Target, the formylglycine-generating enzyme of Andreprevotia lacus: MSAVQTTPGRTHPDTSLPNTLQAVAAEMVRIDAGLITLIDEGSRRQWVERIDAFLLACHPVTQRLYNAIIGTPPVSGSKPAVELSWLDAIRFCNTLSQLAGLPVCYTVAADGAVHCNWQADGYRLPSEAEWEFACRAGSNEARYGALDEIAWHAGNSAQRLHDVGQKATNDWGLYDMLGNVWEWCWDLYDPAIYGEYRVFRGGGWSDGPEACRASCRRKSHPNFRIDDLGFRLARSLPANQA

Starting minibinder: DKFKKLLKLQNIIEKGMDNKKLREMMKMYDKYSDENGLISDPKKFAEFLEKVIKKLLPDKAEEFLKKLEEIVK

The two are predicted to dock like this:
């Protein structure tokens, strides 16, 4: 027998670990399987990738969630977590999976290489293809709506982060796929030229319209941190739910 | 090779920058990159880094420009 009681004055939701894990799970959206045509904008080479059904968070990881899982002092509000590296995101995903009782997706080899078990249904970064597929939500256009309606960008952000979920979603119910923060993805950008550099997508609050396009790709070193770069969670589906 | 060393120098330079400088460096990068968002020519990459060092890290410019010279020589 337990209940969350309200008292005079405003009380906040229970921030216990079980309730935090429940909230994260509730924010995951099922993305049905499909095909996406990708293009390398420079060479104009095109290819089709099959996207298995998966889960994607409806907004970036918030500062509140990140701090609750990593054990840092609590932060109020739902602004995206930023100033975290690709490696920080990888570690966060494994930690969140362990706390949720789910199989971890990432293994760090002795030489520092990170391997992803795509069949594990714990938390992970989306692949770049998964990210773009979800962002487009069936559209072939550069953006899934009018820029000011869907994104926090240089022209409307007042040069700061904003709470997640304040702009219009795409057709699949996803917030902030363009603008607010750039989002780390799993993939290496160009291993032949840039080696270990990892992809990030979507544009951030300090960027103009050219960055806020579904097809725009950027990269940096996996230890790079900046105040407009975060991530959102993905999960593979168990075979019986795909 | 020279390109790999230039990438290492960029990583070192980035660690010495605050967020405003990092955002400006990323915008400067876009002016030097090709249609693919890449700088693949070591000479052009070195020119980019030289401008970043002079504009964003003037108080450490002597140190970093020496490192850059060693790489491109």
């Amino acid at each position: 027998m337990s209940a969350v009681q309200t008292t005079p004055g405003r009380t906040h939701p229970d921030t216990s670990l079980p309730n935090t894990l429940q909230a994260v799970a509730a924010e995951m959206v099922r993305i049905d399987a499909g095909l996406i045509t990708l293009i390398d904008e420079g060479s104009r080479r095109q290819w089709v990738e099959r996207i298995d059904a998966f889960l994607l968070a409806c907004h970036p990881v918030t500062q509140r969630l990140y701090n609750a899982i990593i054990g840092t002092p609590p932060v109020s509000g739902s602004k995206p977590a930023v100033e975290l590296s690709w490696l920080d995101a990888i570690r966060f995903c494994n930690t969140l999976s362990q706390l949720a009782g789910l199989p971890v997706c990432y293994t760090v080899a002795a030489d520092g290489a990170v391997h992803c078990n795509w069949q594990a249904d714990g938390y992970r970064l989306p692949s770049e293809a998964e990210w773009e597929f979800a962002c487009r939500a069936g559209s072939n256009e550069a953006r899934y709506g009018a820029l000011d309606e869907i994104a926090w960008h240089a022209g409307n952000s007042a040069q700061r982060l904003h709470d997640v979920g304040q702009k219009a979603t795409n057709d699949w119910g996803l917030y902030d796929m363009l603008g607010n923060v750039w989002e780390w993805c799993w993939d290496l950008y160009d291993p032949a030229i840039y080696g270990e550099y990892r992809v990030f997508r979507g544009g951030g609050w300090s960027d103009g319209p050219e960055a806020c396009r579904a097809s725009c790709r950027r990269k940096s070193h996996p230890n790079f941190r900046i105040d407009d770069l975060g991530f959102r969670l993905a999960r593979s589906l168990p075979a019986n739910q795909a | 090779d020279k390109f790999k060393k230039l990438l290492k120098l960029q990583n070192i330079i980035e660690k010495g920058m605050d967020n405003k400088k990092l955002r400006e460096m990323m915008k400067m990068y876009d002016k030097y990159s090709d249609e693919n968002g890449l700088i693949s020519d070591p000479k052009k990459f070195a020119e980019f880094l030289e401008k970043v060092i002079k504009k964003l890290l003037p108080d450490k410019a002597e140190e970093f420009l020496k490192k850059l010279e060693e790489i491109v020589k």

All structures and binding effects below are computed predictions, not experimental measurements.

## Trial 1

Binder L7 rests against target Y194 and Y197, while binder Q10 only grazes Y197. Weaker or stronger: the binder with L to F at position 7 and Q to V at position 10?

Prediction: Neither. F7 also reaches target I193, but binder F3 loses Y194, so the larger ring may simply redistribute the packing. V10 stays peripheral. The starting design remains the running best.

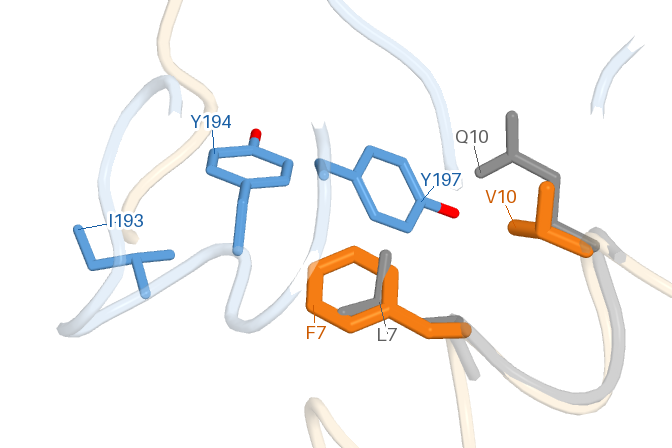
L to F at 7 and Q to V at 10 near target I193, Y194 and Y197, with old side chains gray, new ones orange and target residues blue. The close-ups each come from a single predicted structure, whose polar contacts are dashed; the text follows the consensus of the predictions, so the two can differ.

## Trial 2

Binder N19 hydrogen-bonds to target E83 and the D227 backbone, and binder Y29 to target Y194 and K219. How do N to I at position 19 and Y to V at position 29 affect binding?

Prediction: Unfavorably; binding suffers greatly. I19 lies against both acidic residues without hydrogen bonding, and V29 has no lasting target contact. Either loss could be responsible, and both swaps are dropped.

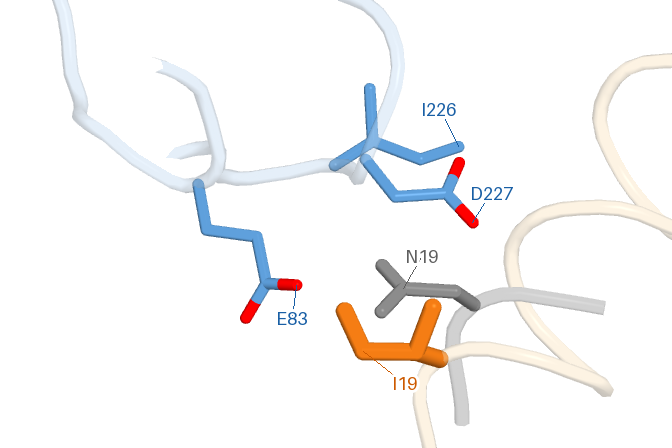
N to I at 19, with target E83, I226 and D227.

## Trial 3

Binder F3 packs against target I193 and Y194. Binder R23 lies along target W205 and I226 and forms a salt bridge with D227. Should F to L at position 3 and R to I at position 23 go into affinity maturation?

Prediction: No; they seem to undermine binding severely. The binder docks differently, with L3 off the target and I23 beside target I193. Losing an aromatic contact and a charge pair together plausibly unseats it.

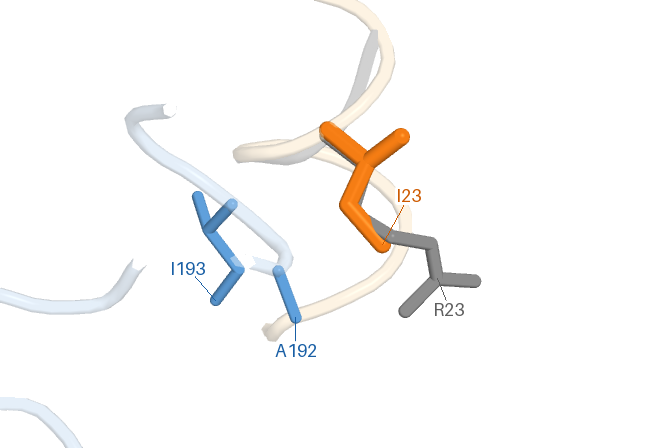
R to I at 23 near target A192 and I193, with the running best overlaid on the variant's pose.

## Trial 4

Binder E14 touches target F224, and binder L22 touches F224 and I226. What's the binding verdict on E to Q at position 14 with L to I at position 22?

Prediction: Unfavorable, with much weaker binding. No reliable pose emerges, so contacts cannot explain the result. Isoleucine branches close to the backbone and may fit this helical site poorly. Neither swap is kept.

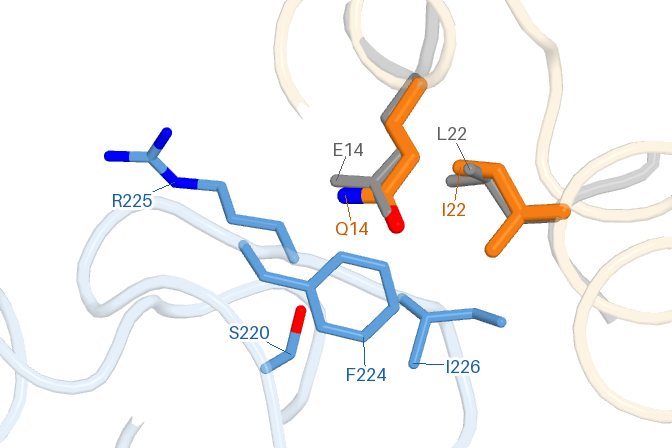
L to I at 22 and E to Q at 14, with target S220, F224, R225 and I226.

## Trial 5

Binder L22 sits against target F224 and I226, and binder K27 hydrogen-bonds to the backbone of target S206. Weaker or stronger: the binder with L to K at position 22 and K to R at position 27?

Prediction: Stronger. K22 keeps the packing, presumably through its hydrocarbon stem, and adds a hydrogen bond to the target's R225 backbone. R27 forms a salt bridge with target D207. Either gain may outweigh the backbone hydrogen bonds lost at binder N36 and G37. This becomes the running best.

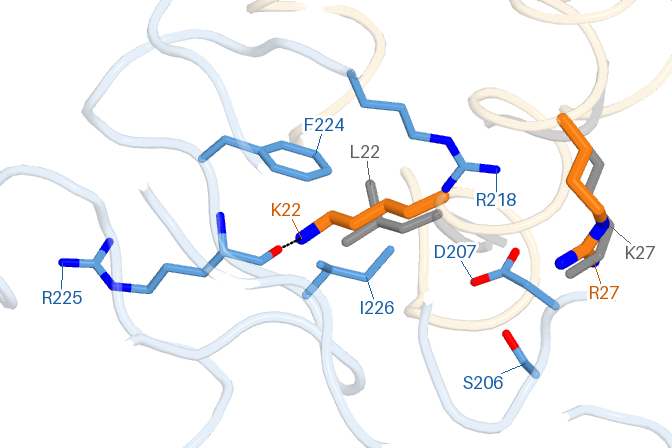
L to K at 22 and K to R at 27, with target S206, D207, F224, R225 and I226.

## Trial 6

Binder N11 touches target H221. Binder R23 pairs with target D227 and packs against W205, I226 and now D228. Characterize the effect of N to D at position 11 with R to Y at position 23.

Prediction: Unfavorable; binding suffers badly. The model finds no trustworthy placement. Removing a positive charge beside two target aspartates is a plausible cause, though D11 may contribute. Both swaps are discarded.

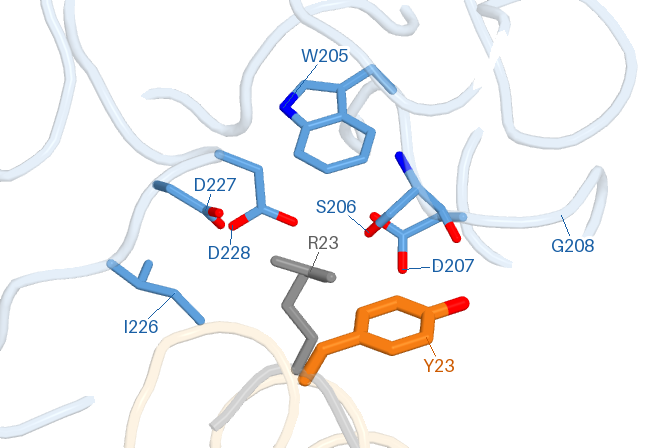
R to Y at 23, overlaid on the running best's pose, with target W205, I226, D227 and D228.

## Trial 7

Binder N11 contacts target H221, and L38, in a binder loop, contacts target I193. Should N to E at position 11 and L to P at position 38 go into affinity maturation?

Prediction: Yes; they seem to boost binding. The longer E11 keeps H221 while packing against and hydrogen-bonding to target Y197, and binder Q10 bonds to Y197 too. P38 settles against target G42 and may stiffen the loop. The credit cannot be divided, and both swaps join the running best.

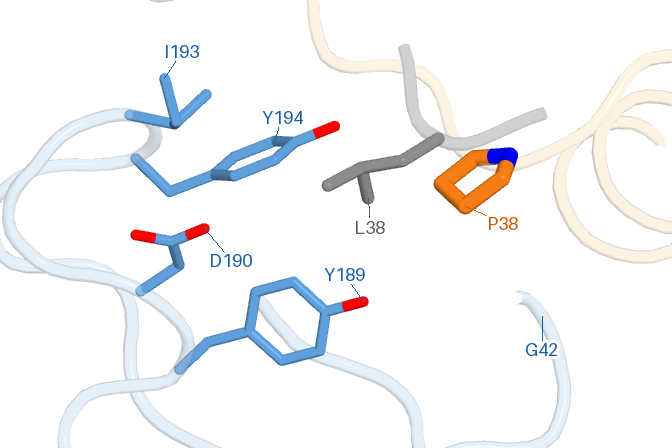
L to P at 38, with target G42, Y189, I193 and Y194.

## Trial 8

Binder N19 hydrogen-bonds to target E83 and D227, while binder Y29 bonds to target Y194 and K219 and leans on K219. What's the verdict on N to S at position 19 with Y to F at position 29?

Prediction: Indifferent, with no real change in binding. S19 preserves both hydrogen bonds, and F29 keeps the packing without its hydroxyl. Compared with trial 2, this suggests that a small polar group at 19 and a ring at 29 suffice. The running best stands.

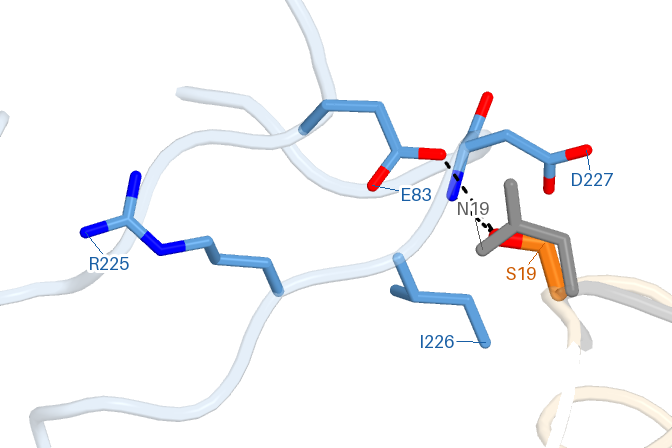
N to S at 19, with target E83, R225, I226 and D227.

## Trial 9

Binder M26 nestles against target F200, R218 and F224, and binder Y29 engages target Y194 and K219. Weaker or stronger: the binder with M to L at position 26 and Y to F at position 29?

Prediction: Neither. L26, hydrophobic and similar in size, touches the same residues. F29 again packs against K219, reinforcing the inference that the hydroxyl is dispensable. Neither swap is adopted.

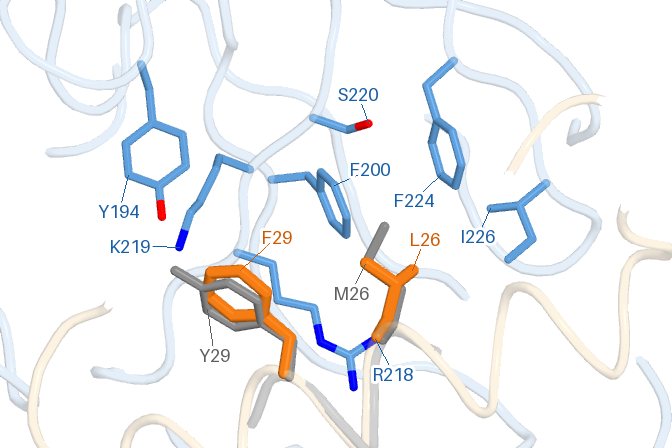
M to L at 26 and Y to F at 29, with target Y194, F200, R218, K219 and F224.

## Trial 10

Binder F3 covers target I193 and Y194, and binder R23 contacts target W205, I226, D227 and D228. What do F to Y at position 3 and R to A at position 23 do to binding?

Prediction: Binding suffers greatly. The pose changes, Y3 loses its hold and A23 merely brushes target I226. Alanine has neither arginine's reach nor its charge, which probably matters, although position 3 changes too. The running best is unchanged.

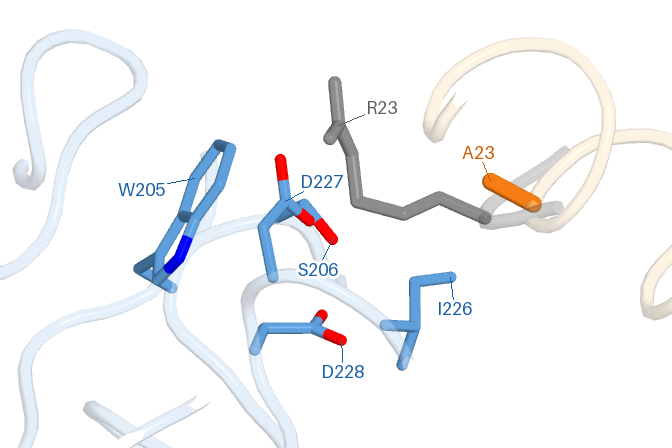
R to A at 23, with target W205, I226, D227 and D228.

## Trial 11

Binder L7 packs against target Y194 and Y197, and binder E14 against target F224. Should L to I at position 7 and E to P at position 14 go into affinity maturation?

Prediction: No; binding seems far weaker. Neither new residue keeps a stable contact, and binder Q10 and E11 lose their hydrogen bonds to Y197. Proline lacks a backbone NH and may distort the first helix, though I7 could share the blame.

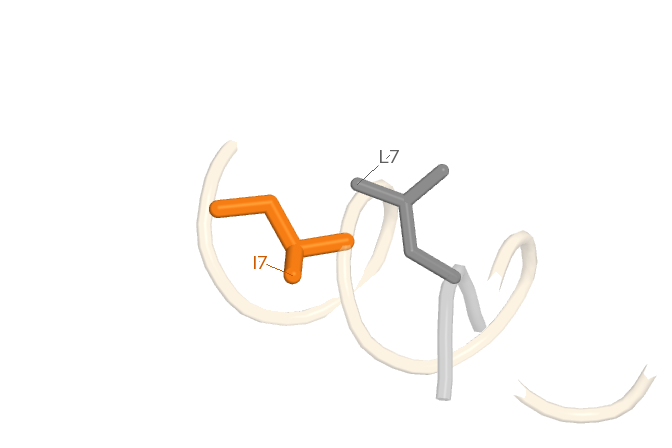
L to I at 7, with the running best overlaid on the variant's pose.

## Trial 12

Binder E14 lies against target F224, while S40, in the binder's loop, scarcely reaches target I193. What's the verdict on E to Q at position 14 with S to H at position 40?

Prediction: Indifferent; binding hardly changes. Q14 keeps F224, and H40 packs against I193 without evident benefit. Since Q14 is tolerated here, I22 becomes the likelier cause in trial 4. Neither swap is carried forward.

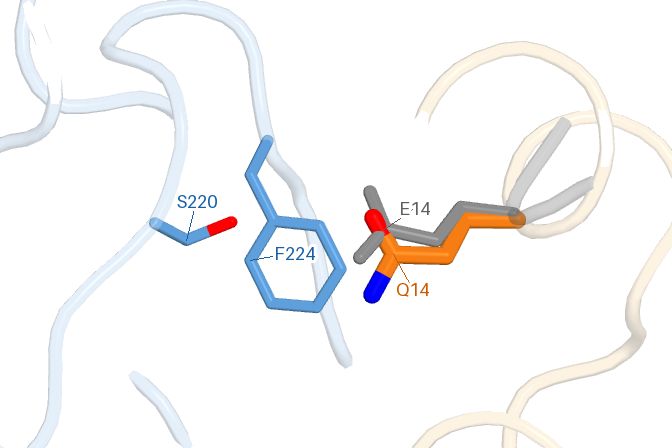
E to Q at 14, with target S220 and F224.

## Trial 13

Binder E14 touches target F224. In the running best, binder R27 hydrogen-bonds to target S206 and pairs with D207. Weaker or stronger: the binder with E to A at position 14 and R to Q at position 27?

Prediction: Neither. A14 gives up F224, so that contact appears expendable. Q27 hydrogen-bonds to D207 and the S206 backbone, suggesting that a neutral donor can stand in for the charge. The running best stays.

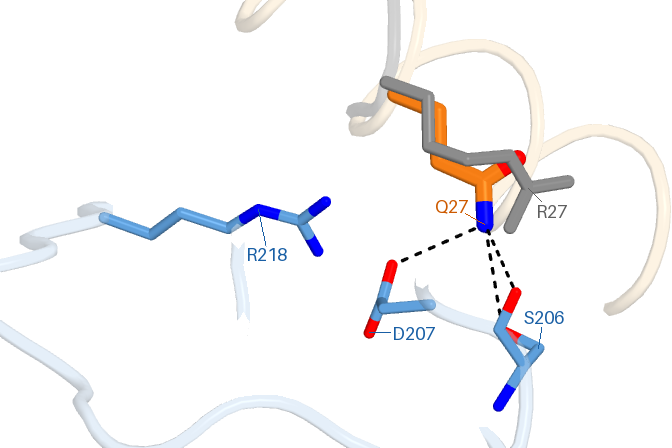
R to Q at 27, with target S206, D207 and R218.

## Trial 14

Binder F3 meets target I193 and Y194, and binder Q10 hydrogen-bonds to target Y197. Characterize the effect of F to Y at position 3 with Q to M at position 10.

Prediction: Unfavorable; binding suffers. Y3 retains only I193. M10 packs against Y197 without a hydrogen bond, and binder E11 loses Y197 as well. A loosened grip on these tyrosines probably explains the decline. Both swaps are dropped.

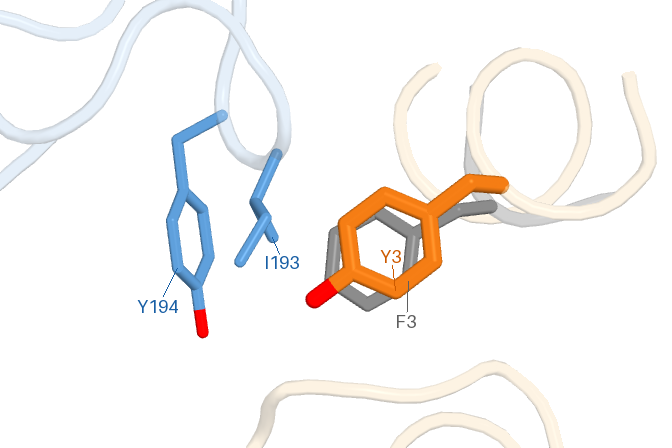
F to Y at 3, with target I193 and Y194.

## Trial 15

Binder F3 rests on target I193 and Y194, and binder M26 on target F200, R218 and F224. Should F to P at position 3 and M to F at position 26 go into affinity maturation?

Prediction: No; they seem to undermine binding. P3 leaves the target. F26 keeps methionine's partners, but hydrogen bonds vanish from binder N19 to target D227 and from binder I39 to target Y194. The missing ring at 3 or the extra bulk at 26 could be responsible.

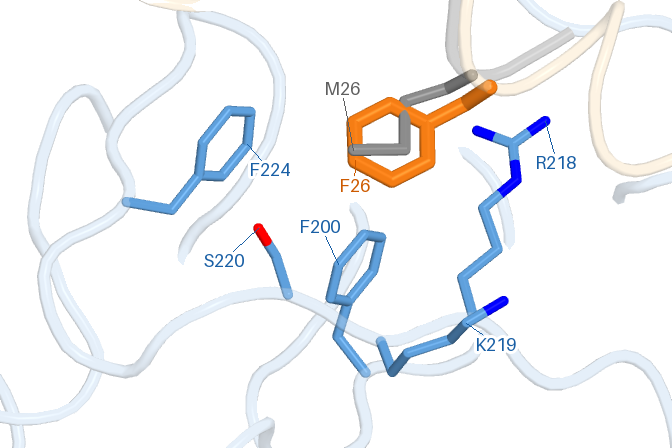
M to F at 26, with target F200, R218 and F224.

## Trial 16

Binder L7 contacts target Y194 and Y197, and binder R27 bonds to target S206 and D207. What's the verdict on L to P at position 7 with R to F at position 27?

Prediction: Unfavorable, with weaker binding. P7 still meets both tyrosines, but binder F3 loses its packing and binder Q10 its hydrogen bond, perhaps because the helix shifts. F27 cannot replace the polar bonds and makes no lasting contact. Neither swap is kept.

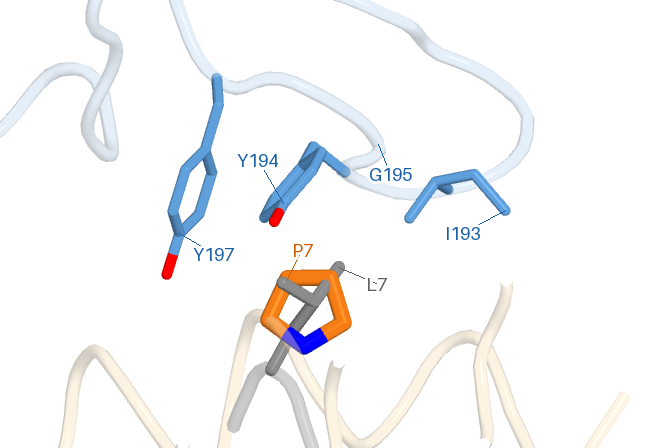
L to P at 7, with target I193, Y194, G195 and Y197.

## What the target wants

The best design comes from trial 7 and is predicted to bind far better than the start, with a confidently modelled interface. It carries N to E at position 11, L to K at 22, K to R at 27 and L to P at 38.

Final sequence: DKFKKLLKLQEIIEKGMDNKKKREMMRMYDKYSDENGPISDPKKFAEFLEKVIKKLLPDKAEEFLKKLEEIVK

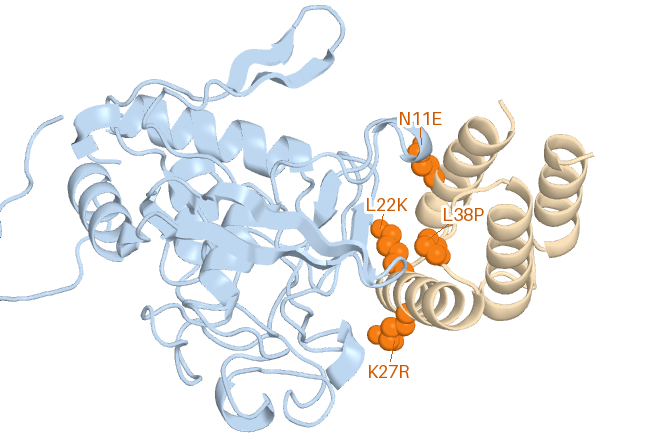
The final complex, with the target pale blue, the binder pale orange and side chains that differ from the start as orange spheres.

Swaps come in pairs, so individual preferences are inferences. On the binder's first helix, the predictions favor F3 and L or F at 7 against target I193, Y194 and Y197, with Q10 and E11 hydrogen-bonding to Y197. In the loop, they favor P38, gained together with E11, against target G42.

On the second helix, they favor N or S at 19 for target E83 and D227, K22 across target F224 and I226, and R23 paired with D227. Position 26 suits M or L against target F200, 27 suits R or Q near target S206 and D207, and 29 suits an aromatic ring against target K219. Binder D30 pairs with target R218 but is never varied.

The predictions weigh against replacing binder R23 or F3, placing proline in the first helix, and putting hydrophobic side chains at 19 or 27. They also disfavor β-branched residues at 7, 22 and 29.